# Fitting an antibody Fv to an archaeal DNA polymerase beta domain protein

The starting design is an antibody Fv that rests both its heavy chain (HC) and its light chain (LC) on the target, a DNA polymerase beta domain protein region from Archaea.

Target sequence: MSRGSALRFLRDYRAVAGLVKEVARRFDPEARVFVFGSAVRGDYTAASDIDVLVVTSAVDRKYDLMVEVYRSTEAPVELHVASPEQFEKWYKRFIPPSELVEV

Starting design: VH: QVQLVESGGGVVRPGRSLRLSCAASGFTFAISDMNWVRQAPGKGLEWVAYIAEFGPSIYYRDSVKGRFTISRDDSKNTLYLQMNSLRTEDTAVYYCARDNPKVSSNPNSTSNSKVWGLGTTVTVSS VL: DIVMTQSPLSLSVTPGEPASISCRSSQSLAYSPGNNLLDWYLQKPGHSPQLLIYLASLRYSGVPDRFSGSGSGTEYTLKISRVEAEDVGVYYCMQGIQWPRTFGQGTKLEIK

Backbone model:
């Protein structure tokens, strides 16, 4: 993947996360998807990944989800999978609200 | 760049204790699953302990359960292994390792989701 | 515990020639159809291990495409299509399906 392609994905991180949401909803129609990290802050480089969080009660399907995301895009996604309980208890407390973008 | 640096190894007699530390930088430590893996001199790799992101899930290999305690301090980006009642068979290089897959296909990425430290040596002998 | 058995334990390869390393598990590593929790690591001389392949067949970031993984269930193979001098080291498979995680005993690859 070229540096220009990587930067375009990072700039357009909402479109990338939208694709991840489409994939995730094949497994769980109630899945919620968020972006955080350098893509949202705007301090990314061509070497950065897009941190994408999938919140789903189907956490036992996370490796299936990872494979489908890997196959569905060339975007530099770092995929995180959490249950709704883990999201409320840990992720929402860890990530400032201004840096957590739902798609 | 992702970096893991272990410390706290040394030479001790059986029955004594050591505390290993692993300083993490270049990635978001709190949301990373972490492991300790060891390698006895001239031998293969042996998994020791695991702690999940944020800390709620912990597992140990049977031979260290009750003697070793894995912990993390996310405010200091540091992983720990408290090793009590050390035995000669615990002699090894101990690696900390970031684990559990966060998929990335970016060949330029500095956010390596499966990275290992340089190791710290523990020698248990009389 | 799941026992991971590698073969061969040692192999010597002429540069530019292919290499193949097998890993057999005492139980299935299938998480689901088509998804097998088997990783391959390389430990180069004097270094800590580095990931090559995860989920049996997915190449990790920055790993050359001459490395490939295949297999399912209890049988897995790592292939190097053309061995280079930098590929020297010990290769380990590791299962991720159950606790404790377990490694194969290692396969030492050397250049003839």
């Amino acid at each position: 993947m070229s540096r220009g392609s990587a930067l375009r994905f990072l700039r357009d991180y909402r479109a990338v996360a939208g694709l991840v949401k489409e994939v995730a909803r094949r497994f769980d129609p109630e899945a919620r998807v968020f972006v955080f990290g350098s893509a949202v802050r705007g301090d990314y480089t061509a070497a950065s990944d897009i941190d994408v969080l999938v919140v789903t009660s189907a956490v036992d399907r996370k490796y299936d989800l990872m494979v489908e995301v890997y196959r569905s895009t060339e975007a530099p996604v770092e995929l995180h999978v959490a249950s709704p309980e883990q999201f409320e208890k840990w992720y929402k407390r860890f990530i400032p609200p201004s840096e957590l973008v739902e798609v | 760049q992702v970096q893991l640096v272990e410390s706290g190894g040394g030479v001790v007699r059986p029955g004594r204790s050591l505390r290993l530390s692993c300083a993490a930088s270049g990635f978001t430590f709190a949301i990373s699953d972490m492991n300790w893996v060891r390698q006895a001199p001239g031998k293969g790799l042996e998994w020791v302990a695991y702690i999940a992101e944020f800390g709620p899930s912990i597992y140990y290999r049977d031979s260290v359960k009750g003697r070793f305690t894995i912990s993390r301090d996310d405010s200091k980006n540091t992983l720990y292994l408290q090793m009590n009642s050390l035995r000669t068979e615990d002699t090894a290089v101990y690696y900390c390792a970031r684990d559990n897959p966060k998929v990335s296909s970016n060949p330029n990425s500095t956010s390596n989701s499966k990275v290992w430290g340089l190791g710290t040596t523990v020698t248990v002998s009389s | 515990d799941i026992v991971m058995t590698q073969s061969p334990l040692s192999l010597s390869v002429t540069p530019g020639e292919p290499a193949s390393i097998s890993c057999r598990s005492s139980q299935s590593l299938a998480y689901s159809p088509g998804n097998n929790l088997l990783d391959w690591y390389l430990q180069k001389p004097g270094h800590s291990p580095q990931l090559l392949i995860y989920l049996a067949s997915l190449r990790y970031s920055g790993v050359p495409d001459r490395f490939s993984g295949s297999g399912s269930g209890t049988e897995y193979t790592l292939k190097i299509s053309r061995v280079e001098a930098e590929d020297v080291g010990v290769y380990y498979c590791m299962q991720g399906i159950q606790w404790p995680r377990t490694f194969g005993q290692g396969t030492k690859l050397e250049i003839k």

The structures, and every verdict on whether binding rises, falls or holds, are computed rather than measured. Numbering runs sequentially along each chain. Binder residues carry HC or LC, and unprefixed residues belong to the target.

HC Thr28, HC Ala30, HC Ile31 and HC Phe54 cover an aromatic patch that includes Trp90, Tyr91 and Phe94. The long CDR-H3 loop meets the acidic Asp49 and Glu78, with HC Arg98 forming a salt bridge to the latter. The light chain lies along the helix bearing Tyr63, Asp64 and Tyr70.

Each variant is built from, and compared with, the best design so far, called the reference.

## HC isoleucine 31 to methionine

HC Ile31, in CDR-H1, sits against Phe36, His80, Tyr91 and Phe94. Should we worry that methionine might wreck binding?

Prediction: No, it should enhance it, and this variant becomes the reference.

HC Met31 keeps those neighbors and also reaches Ile95. Its longer, unbranched side chain probably fits this largely hydrophobic site more fully.

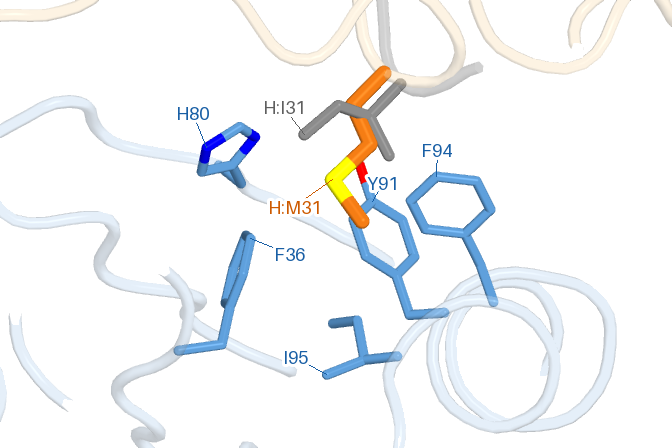
HC isoleucine 31 to methionine, with the old side chain in gray, the new one in orange, and the target's Phe36, His80, Tyr91, Phe94 and Ile95 in blue. Throughout, dashed lines are the polar contacts of just the one model drawn; the text goes by what most predictions agree on, which may be fewer bonds.

## LC asparagine 35 to threonine

LC Asn35, in CDR-L1, hydrogen bonds to Asp64. Is there any binding penalty from threonine?

Prediction: None; the modelled effect is a bonus, and the mutation is carried forward.

LC Thr35 retains the hydrogen bond and adds packing against Tyr63, while LC Leu55 gains contact with Met66. Threonine offers both a hydroxyl and a methyl group, which may suit a spot between an acid and an aromatic ring.

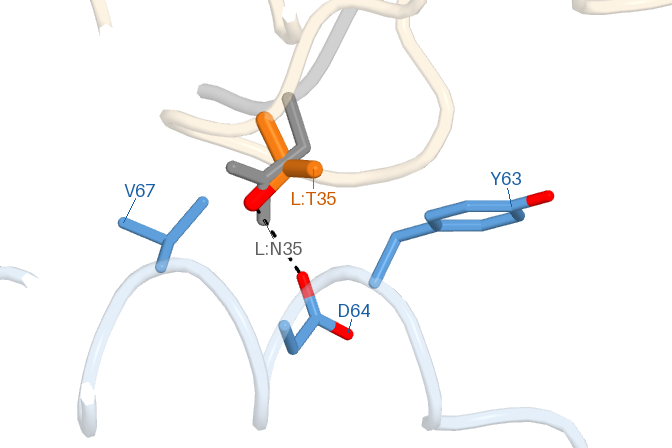
LC asparagine 35 to threonine, beside Tyr63, Asp64 and Val67.

## HC aspartate 33 to glutamate, HC asparagine 106 to serine, HC serine 113 to lysine and LC glycine 34 to aspartate

HC Asp33 in CDR-H1 grazes Lys62, and LC Gly34 in CDR-L1 grazes Arg71. In CDR-H3, HC Ser113 has no steady partner, while HC Asn106 contacts Met1, Ala47 and Pro76 and hydrogen bonds to the backbone from Ala46 to Ser48. How would these mutations change the interaction?

Prediction: They are expected to strengthen it, and all four join the reference.

HC Lys113 forms a salt bridge with Asp49 and a hydrogen bond to the Ala47 backbone. HC Ser106 rests against Glu74, and HC Asn108 gains a backbone hydrogen bond with Met1. HC Glu33 and LC Asp34 make little or no contact, and HC Glu53 loses its hydrogen bond to Tyr91. The new charge pair is a plausible contributor, but this variant cannot apportion the credit.

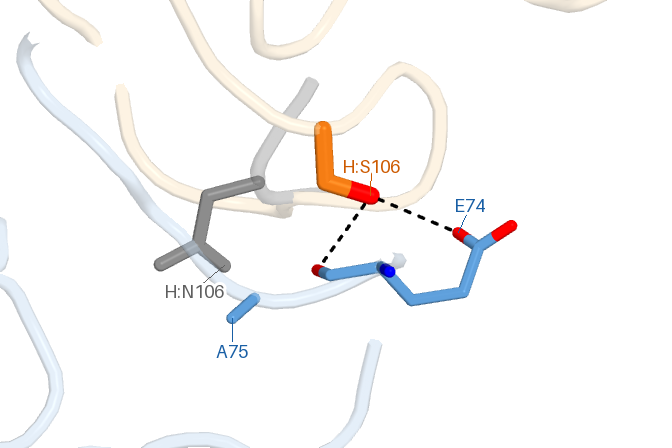
HC asparagine 106 to serine, near Glu74 and Ala75, with the old binder laid onto the new pose.

## LC leucine 58 to tryptophan

LC Leu58, in CDR-L2, lies against Val67 and Tyr70. Does tryptophan improve binding?

Prediction: No, it makes predicted binding worse, so leucine stays.

LC Trp58 keeps both contacts and reaches Arg71. Elsewhere, HC Val103 gains a backbone hydrogen bond to Tyr70, but hydrogen bonds are lost between LC Arg59 and Tyr70, HC Asn108 and Met1, and HC Lys113 and Ala47. The bulky ring may nudge the binder out of its close fit.

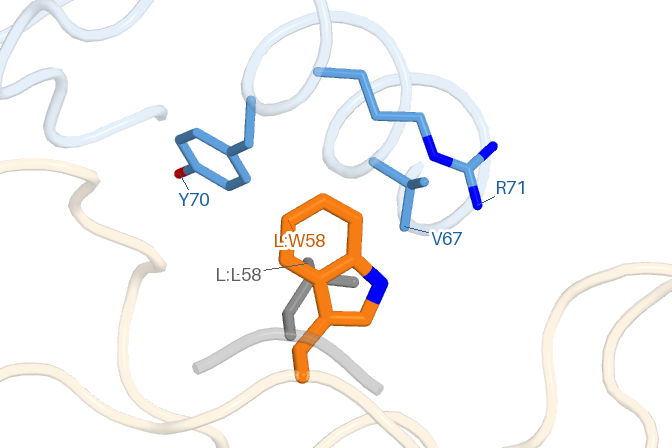
LC leucine 58 to tryptophan, beside Val67, Tyr70 and Arg71.

## HC serine 104 to phenylalanine, HC proline 107 to isoleucine, HC threonine 110 to tryptophan and LC leucine 58 to glutamate

In CDR-H3, HC Ser104, HC Pro107 and HC Thr110 only brush Val77, Tyr70 and Met1, respectively. LC Leu58 leans on Val67 and Tyr70. Is there cause to fear for binding here?

Prediction: Yes, binding is predicted to worsen greatly. The reference stands.

HC Phe104 settles against Tyr70, but HC Ile107 makes only glancing contact and HC Trp110 finds no steady partner. LC Glu58 trades its packing for a salt bridge with Arg71, and the backbone hydrogen bonds of HC Asn108 and LC Arg59 disappear. Lost hydrophobic contact and a loop loosened by removing proline could both contribute.

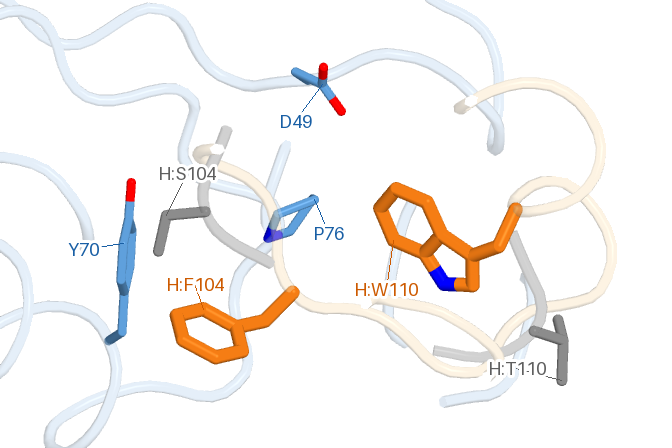
HC serine 104 to phenylalanine and HC threonine 110 to tryptophan, overlaid in the new pose with Asp49, Tyr70 and Pro76.

## HC proline 101 to threonine, HC serine 106 to asparagine, HC asparagine 108 to serine and HC lysine 114 to glutamate

All four lie in CDR-H3. HC Pro101 contacts Tyr63, HC Ser106 contacts Glu74, HC Asn108 bonds backbone to backbone with Met1, and HC Lys114 has no steady partner. Any binding penalty from this set?

Prediction: Yes, a large computed penalty, and none of it is kept.

HC Thr101 still meets Tyr63, HC Asn106 returns to Met1, Ala46 and Pro76, HC Ser108 moves to Ala47, and HC Glu114 stays clear of the target. Despite some new hydrogen bonds, the loop loses the HC Arg98 salt bridge and the bond from HC Lys113 to Ala47. This suggests an unfavorable rearrangement, though no single mutation can be blamed.

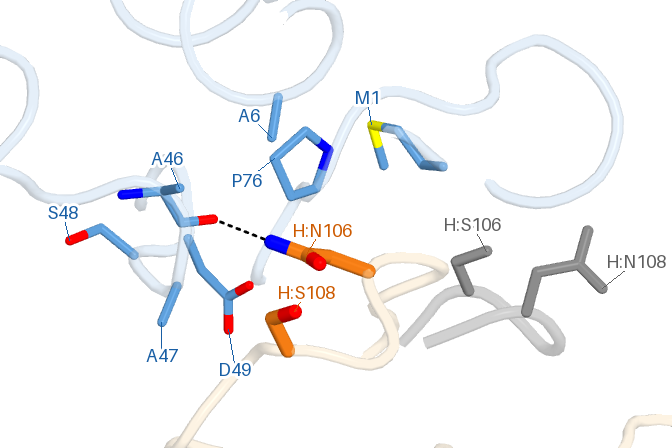
HC serine 106 to asparagine and HC asparagine 108 to serine, overlaid in the new pose near Met1, Ala46 to Asp49, and Pro76.

## HC asparagine 108 to serine

Now HC Asn108, with its backbone bond to Met1, changes alone. How would serine alter the interaction?

Prediction: It likely wouldn't change it, and the reference keeps asparagine.

HC Ser108 has no steady contact, so the Met1 bond appears dispensable. This mutation alone does not account for the previous variant's drop.

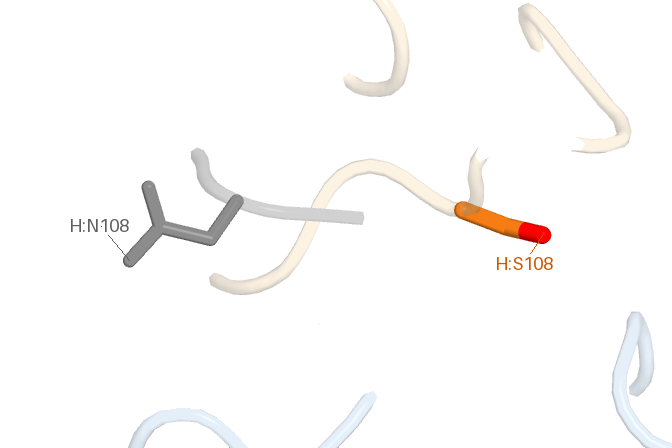
HC asparagine 108 to serine, with the old binder laid onto the new pose.

## HC lysine 113 to isoleucine

HC Lys113 pairs with Asp49 and hydrogen bonds to the Ala47 backbone. Does isoleucine improve binding?

Prediction: No, modelled binding becomes far worse. Lysine stays.

HC Ile113 can make neither interaction and merely skims Asp49. HC Lys102 takes up a salt bridge with that acid, apparently without making good the loss. Because this mutation stands alone, it supports the inference that a well-placed positive charge at HC 113 matters.

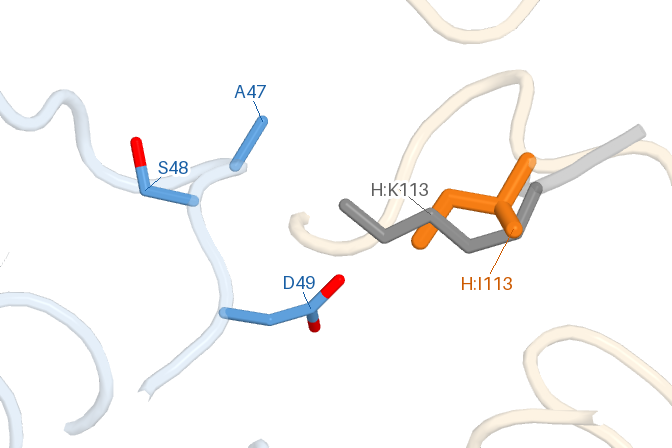
HC lysine 113 to isoleucine, beside Ala47, Ser48 and Asp49.

## HC serine 104 to glutamate, HC proline 107 to serine, HC asparagine 108 to serine and LC leucine 58 to phenylalanine

HC Ser104 and HC Pro107 lightly touch Val77 and Tyr70, respectively. HC Asn108 bonds to Met1, and LC Leu58 covers Val67 and Tyr70. Should we worry about replacing them together?

Prediction: Yes, binding is expected to worsen, and the variant is set aside.

HC Glu104 lands near Asp49, where like charges may repel. Both new serines only graze Met1. LC Phe58 keeps leucine's partners, but LC Arg59 loses its bond to Tyr70, as it did with tryptophan or glutamate next door. Either the repulsion or the altered fit could contribute.

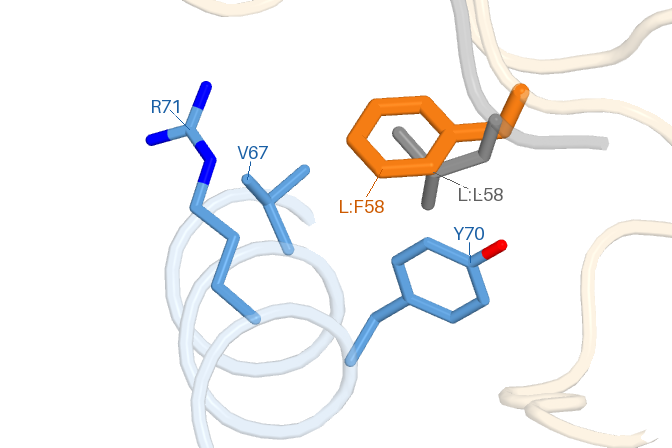
LC leucine 58 to phenylalanine, beside Val67, Tyr70 and Arg71.

## HC serine 109 to threonine

HC Ser109, in CDR-H3, just brushes Met1. Any binding penalty from threonine?

Prediction: None is expected, and no bonus either. The reference is unchanged.

HC Thr109 touches Met1 just as lightly, so its extra methyl group seems to find little to do.

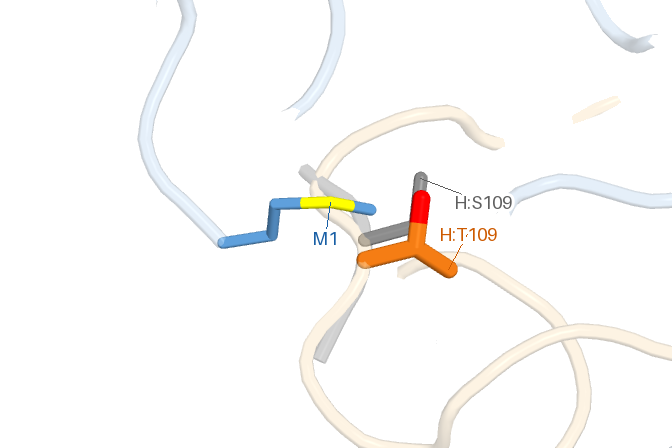
HC serine 109 to threonine, near Met1.

## HC serine 109 to arginine

The same serine beside Met1 now gives way to a long, positively charged side chain. How would arginine change the interaction?

Prediction: It would probably leave its strength about the same, so serine remains.

HC Arg109 lies against Met1 and Pro76, hydrogen bonds to the Ala46 and Ala47 backbone, and forms a salt bridge with Asp49. However, HC Arg98 loses its salt bridge with Glu78. The gains and the loss may cancel, and Asp49 already has a partner in HC Lys113.

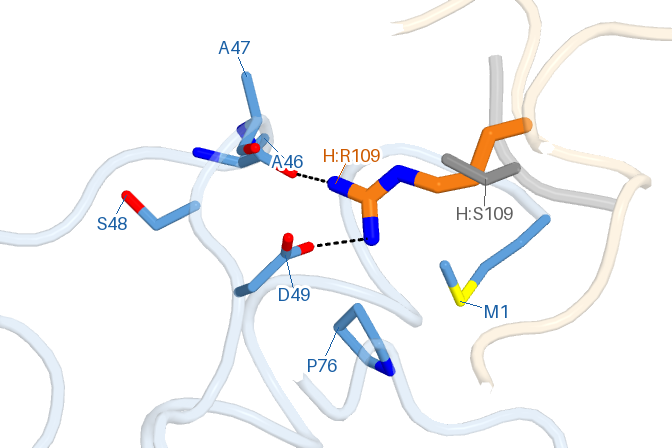
HC serine 109 to arginine, among Met1, Ala46 to Asp49, and Pro76.

## LC arginine 59 to lysine

LC Arg59, in CDR-L2, hydrogen bonds through its backbone to Tyr70. Does lysine improve binding?

Prediction: No, the computed effect is roughly neutral, and arginine is retained.

LC Lys59 makes the same bond. That is unsurprising, since the swap preserves both the backbone and the charge.

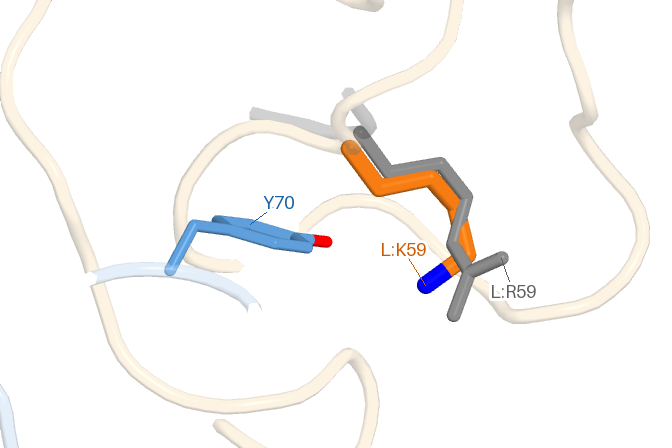
LC arginine 59 to lysine, beside Tyr70.

## HC serine 109 to threonine, LC threonine 35 to aspartate, LC tyrosine 54 to phenylalanine and LC leucine 55 to asparagine

HC Ser109 grazes Met1, and the framework residue LC Tyr54 grazes Tyr70. LC Thr35 engages Tyr63 and Asp64, while LC Leu55 rests on Tyr63 and Val67. Might this combination wreck binding?

Prediction: Yes, binding is predicted to fall sharply. The reference holds.

None of the new residues keeps steady contact, the pose shifts, and hydrogen bonds to the backbone of Met1, Ala47 and Asp60 are lost. LC Asp35 may be repelled by Asp64, and polar LC Asn55 probably suits the hydrophobic helix face poorly. HC Thr109 was neutral alone, which points toward the light chain without singling out a mutation.

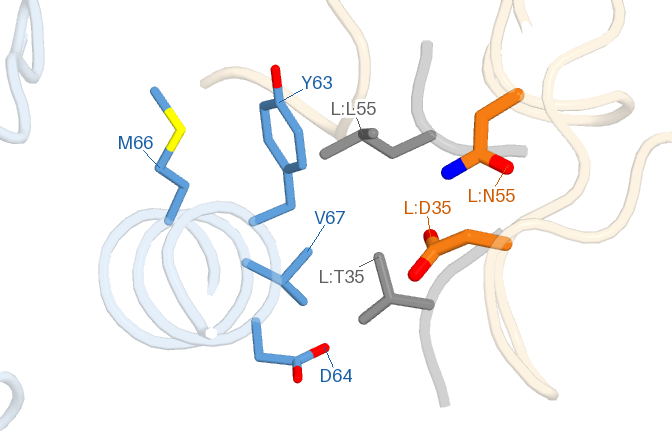
LC threonine 35 to aspartate and LC leucine 55 to asparagine, with Tyr63, Asp64, Met66 and Val67.

## HC serine 106 to arginine

HC Ser106 sits against Glu74. Is there a binding penalty from arginine?

Prediction: Neither a penalty nor a bonus is expected, so serine is kept.

HC Arg106 contacts Glu74 without forming a salt bridge, which may be why the opposite charge earns nothing. Elsewhere, the loop gains hydrogen bonds to Tyr63 and Thr73 and loses the one to Met1.

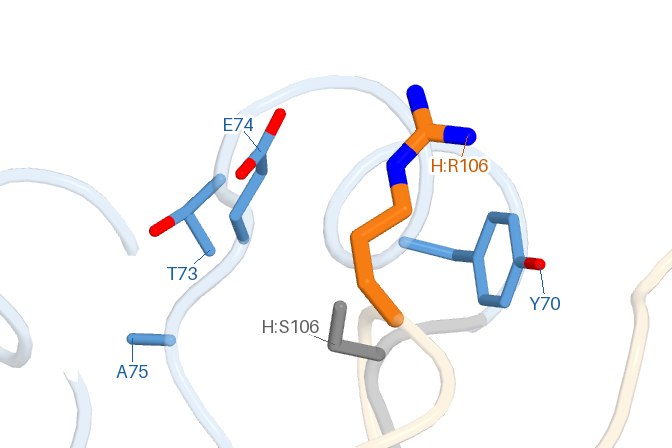
HC serine 106 to arginine, near Tyr70, Thr73, Glu74 and Ala75.

## HC serine 105 to leucine

HC Ser105, in CDR-H3, makes faint contact with Tyr70, Pro76 and Val77. How would leucine change the interaction?

Prediction: It would likely make little difference, and the mutation is not carried forward.

HC Leu105 nestles against Tyr70, Thr73 and Glu74. The contacts do not explain why this added packing brings no gain.

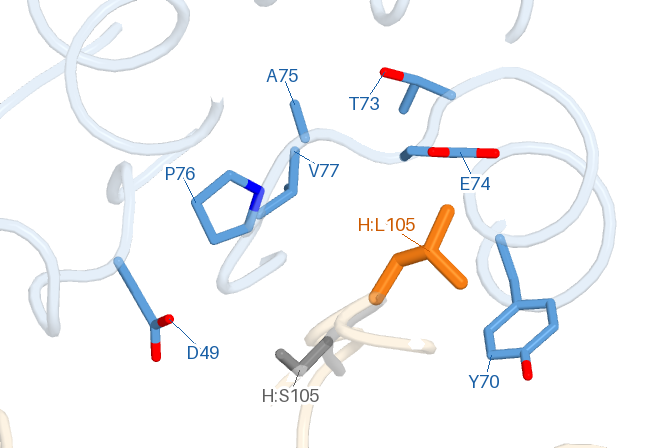
HC serine 105 to leucine, near Asp49, Tyr70 and Thr73 to Val77.

## The best design and what the predictions favor

The best design overall carries HC Met31, HC Glu33, HC Ser106, HC Lys113, LC Asp34 and LC Thr35. Its predicted binding is far better than that of the start, and its interface is modelled with confidence.

Final design: VH: QVQLVESGGGVVRPGRSLRLSCAASGFTFAMSEMNWVRQAPGKGLEWVAYIAEFGPSIYYRDSVKGRFTISRDDSKNTLYLQMNSLRTEDTAVYYCARDNPKVSSSPNSTSNKKVWGLGTTVTVSS VL: DIVMTQSPLSLSVTPGEPASISCRSSQSLAYSPDTNLLDWYLQKPGHSPQLLIYLASLRYSGVPDRFSGSGSGTEYTLKISRVEAEDVGVYYCMQGIQWPRTFGQGTKLEIK

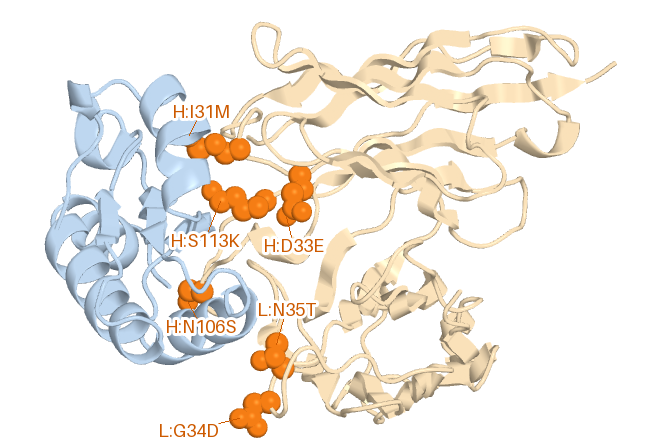
The final complex, with the target in pale blue, the binder in pale orange, and side chains that differ from the start as orange spheres.

At the aromatic patch around Tyr91 and Phe94, the predictions favor hydrophobic cover, with flexible methionine at HC 31 alongside HC Phe54. At the acidic residues they favor well-placed positive charges: HC Lys113 at Asp49 and, on less direct evidence, HC Arg98 at Glu78. Along the helix, they favor threonine at LC 35, which engages Tyr63 and Asp64 together with LC Tyr31. Leucines at LC 55 and LC 58 appear to suit the face formed by Tyr63, Val67 and Tyr70.

The predictions argue directly against isoleucine at HC 113 and tryptophan at LC 58. Combined variants suggest, less certainly, avoiding acids near Asp49 or Asp64, polar replacements for those leucines, and removal of the CDR-H3 prolines. The single changes tried at HC 105, 106, 108 and 109 and at LC 59 are roughly neutral, even where they add contacts, so the predictions favor preserving the main anchors over simply touching more of the target.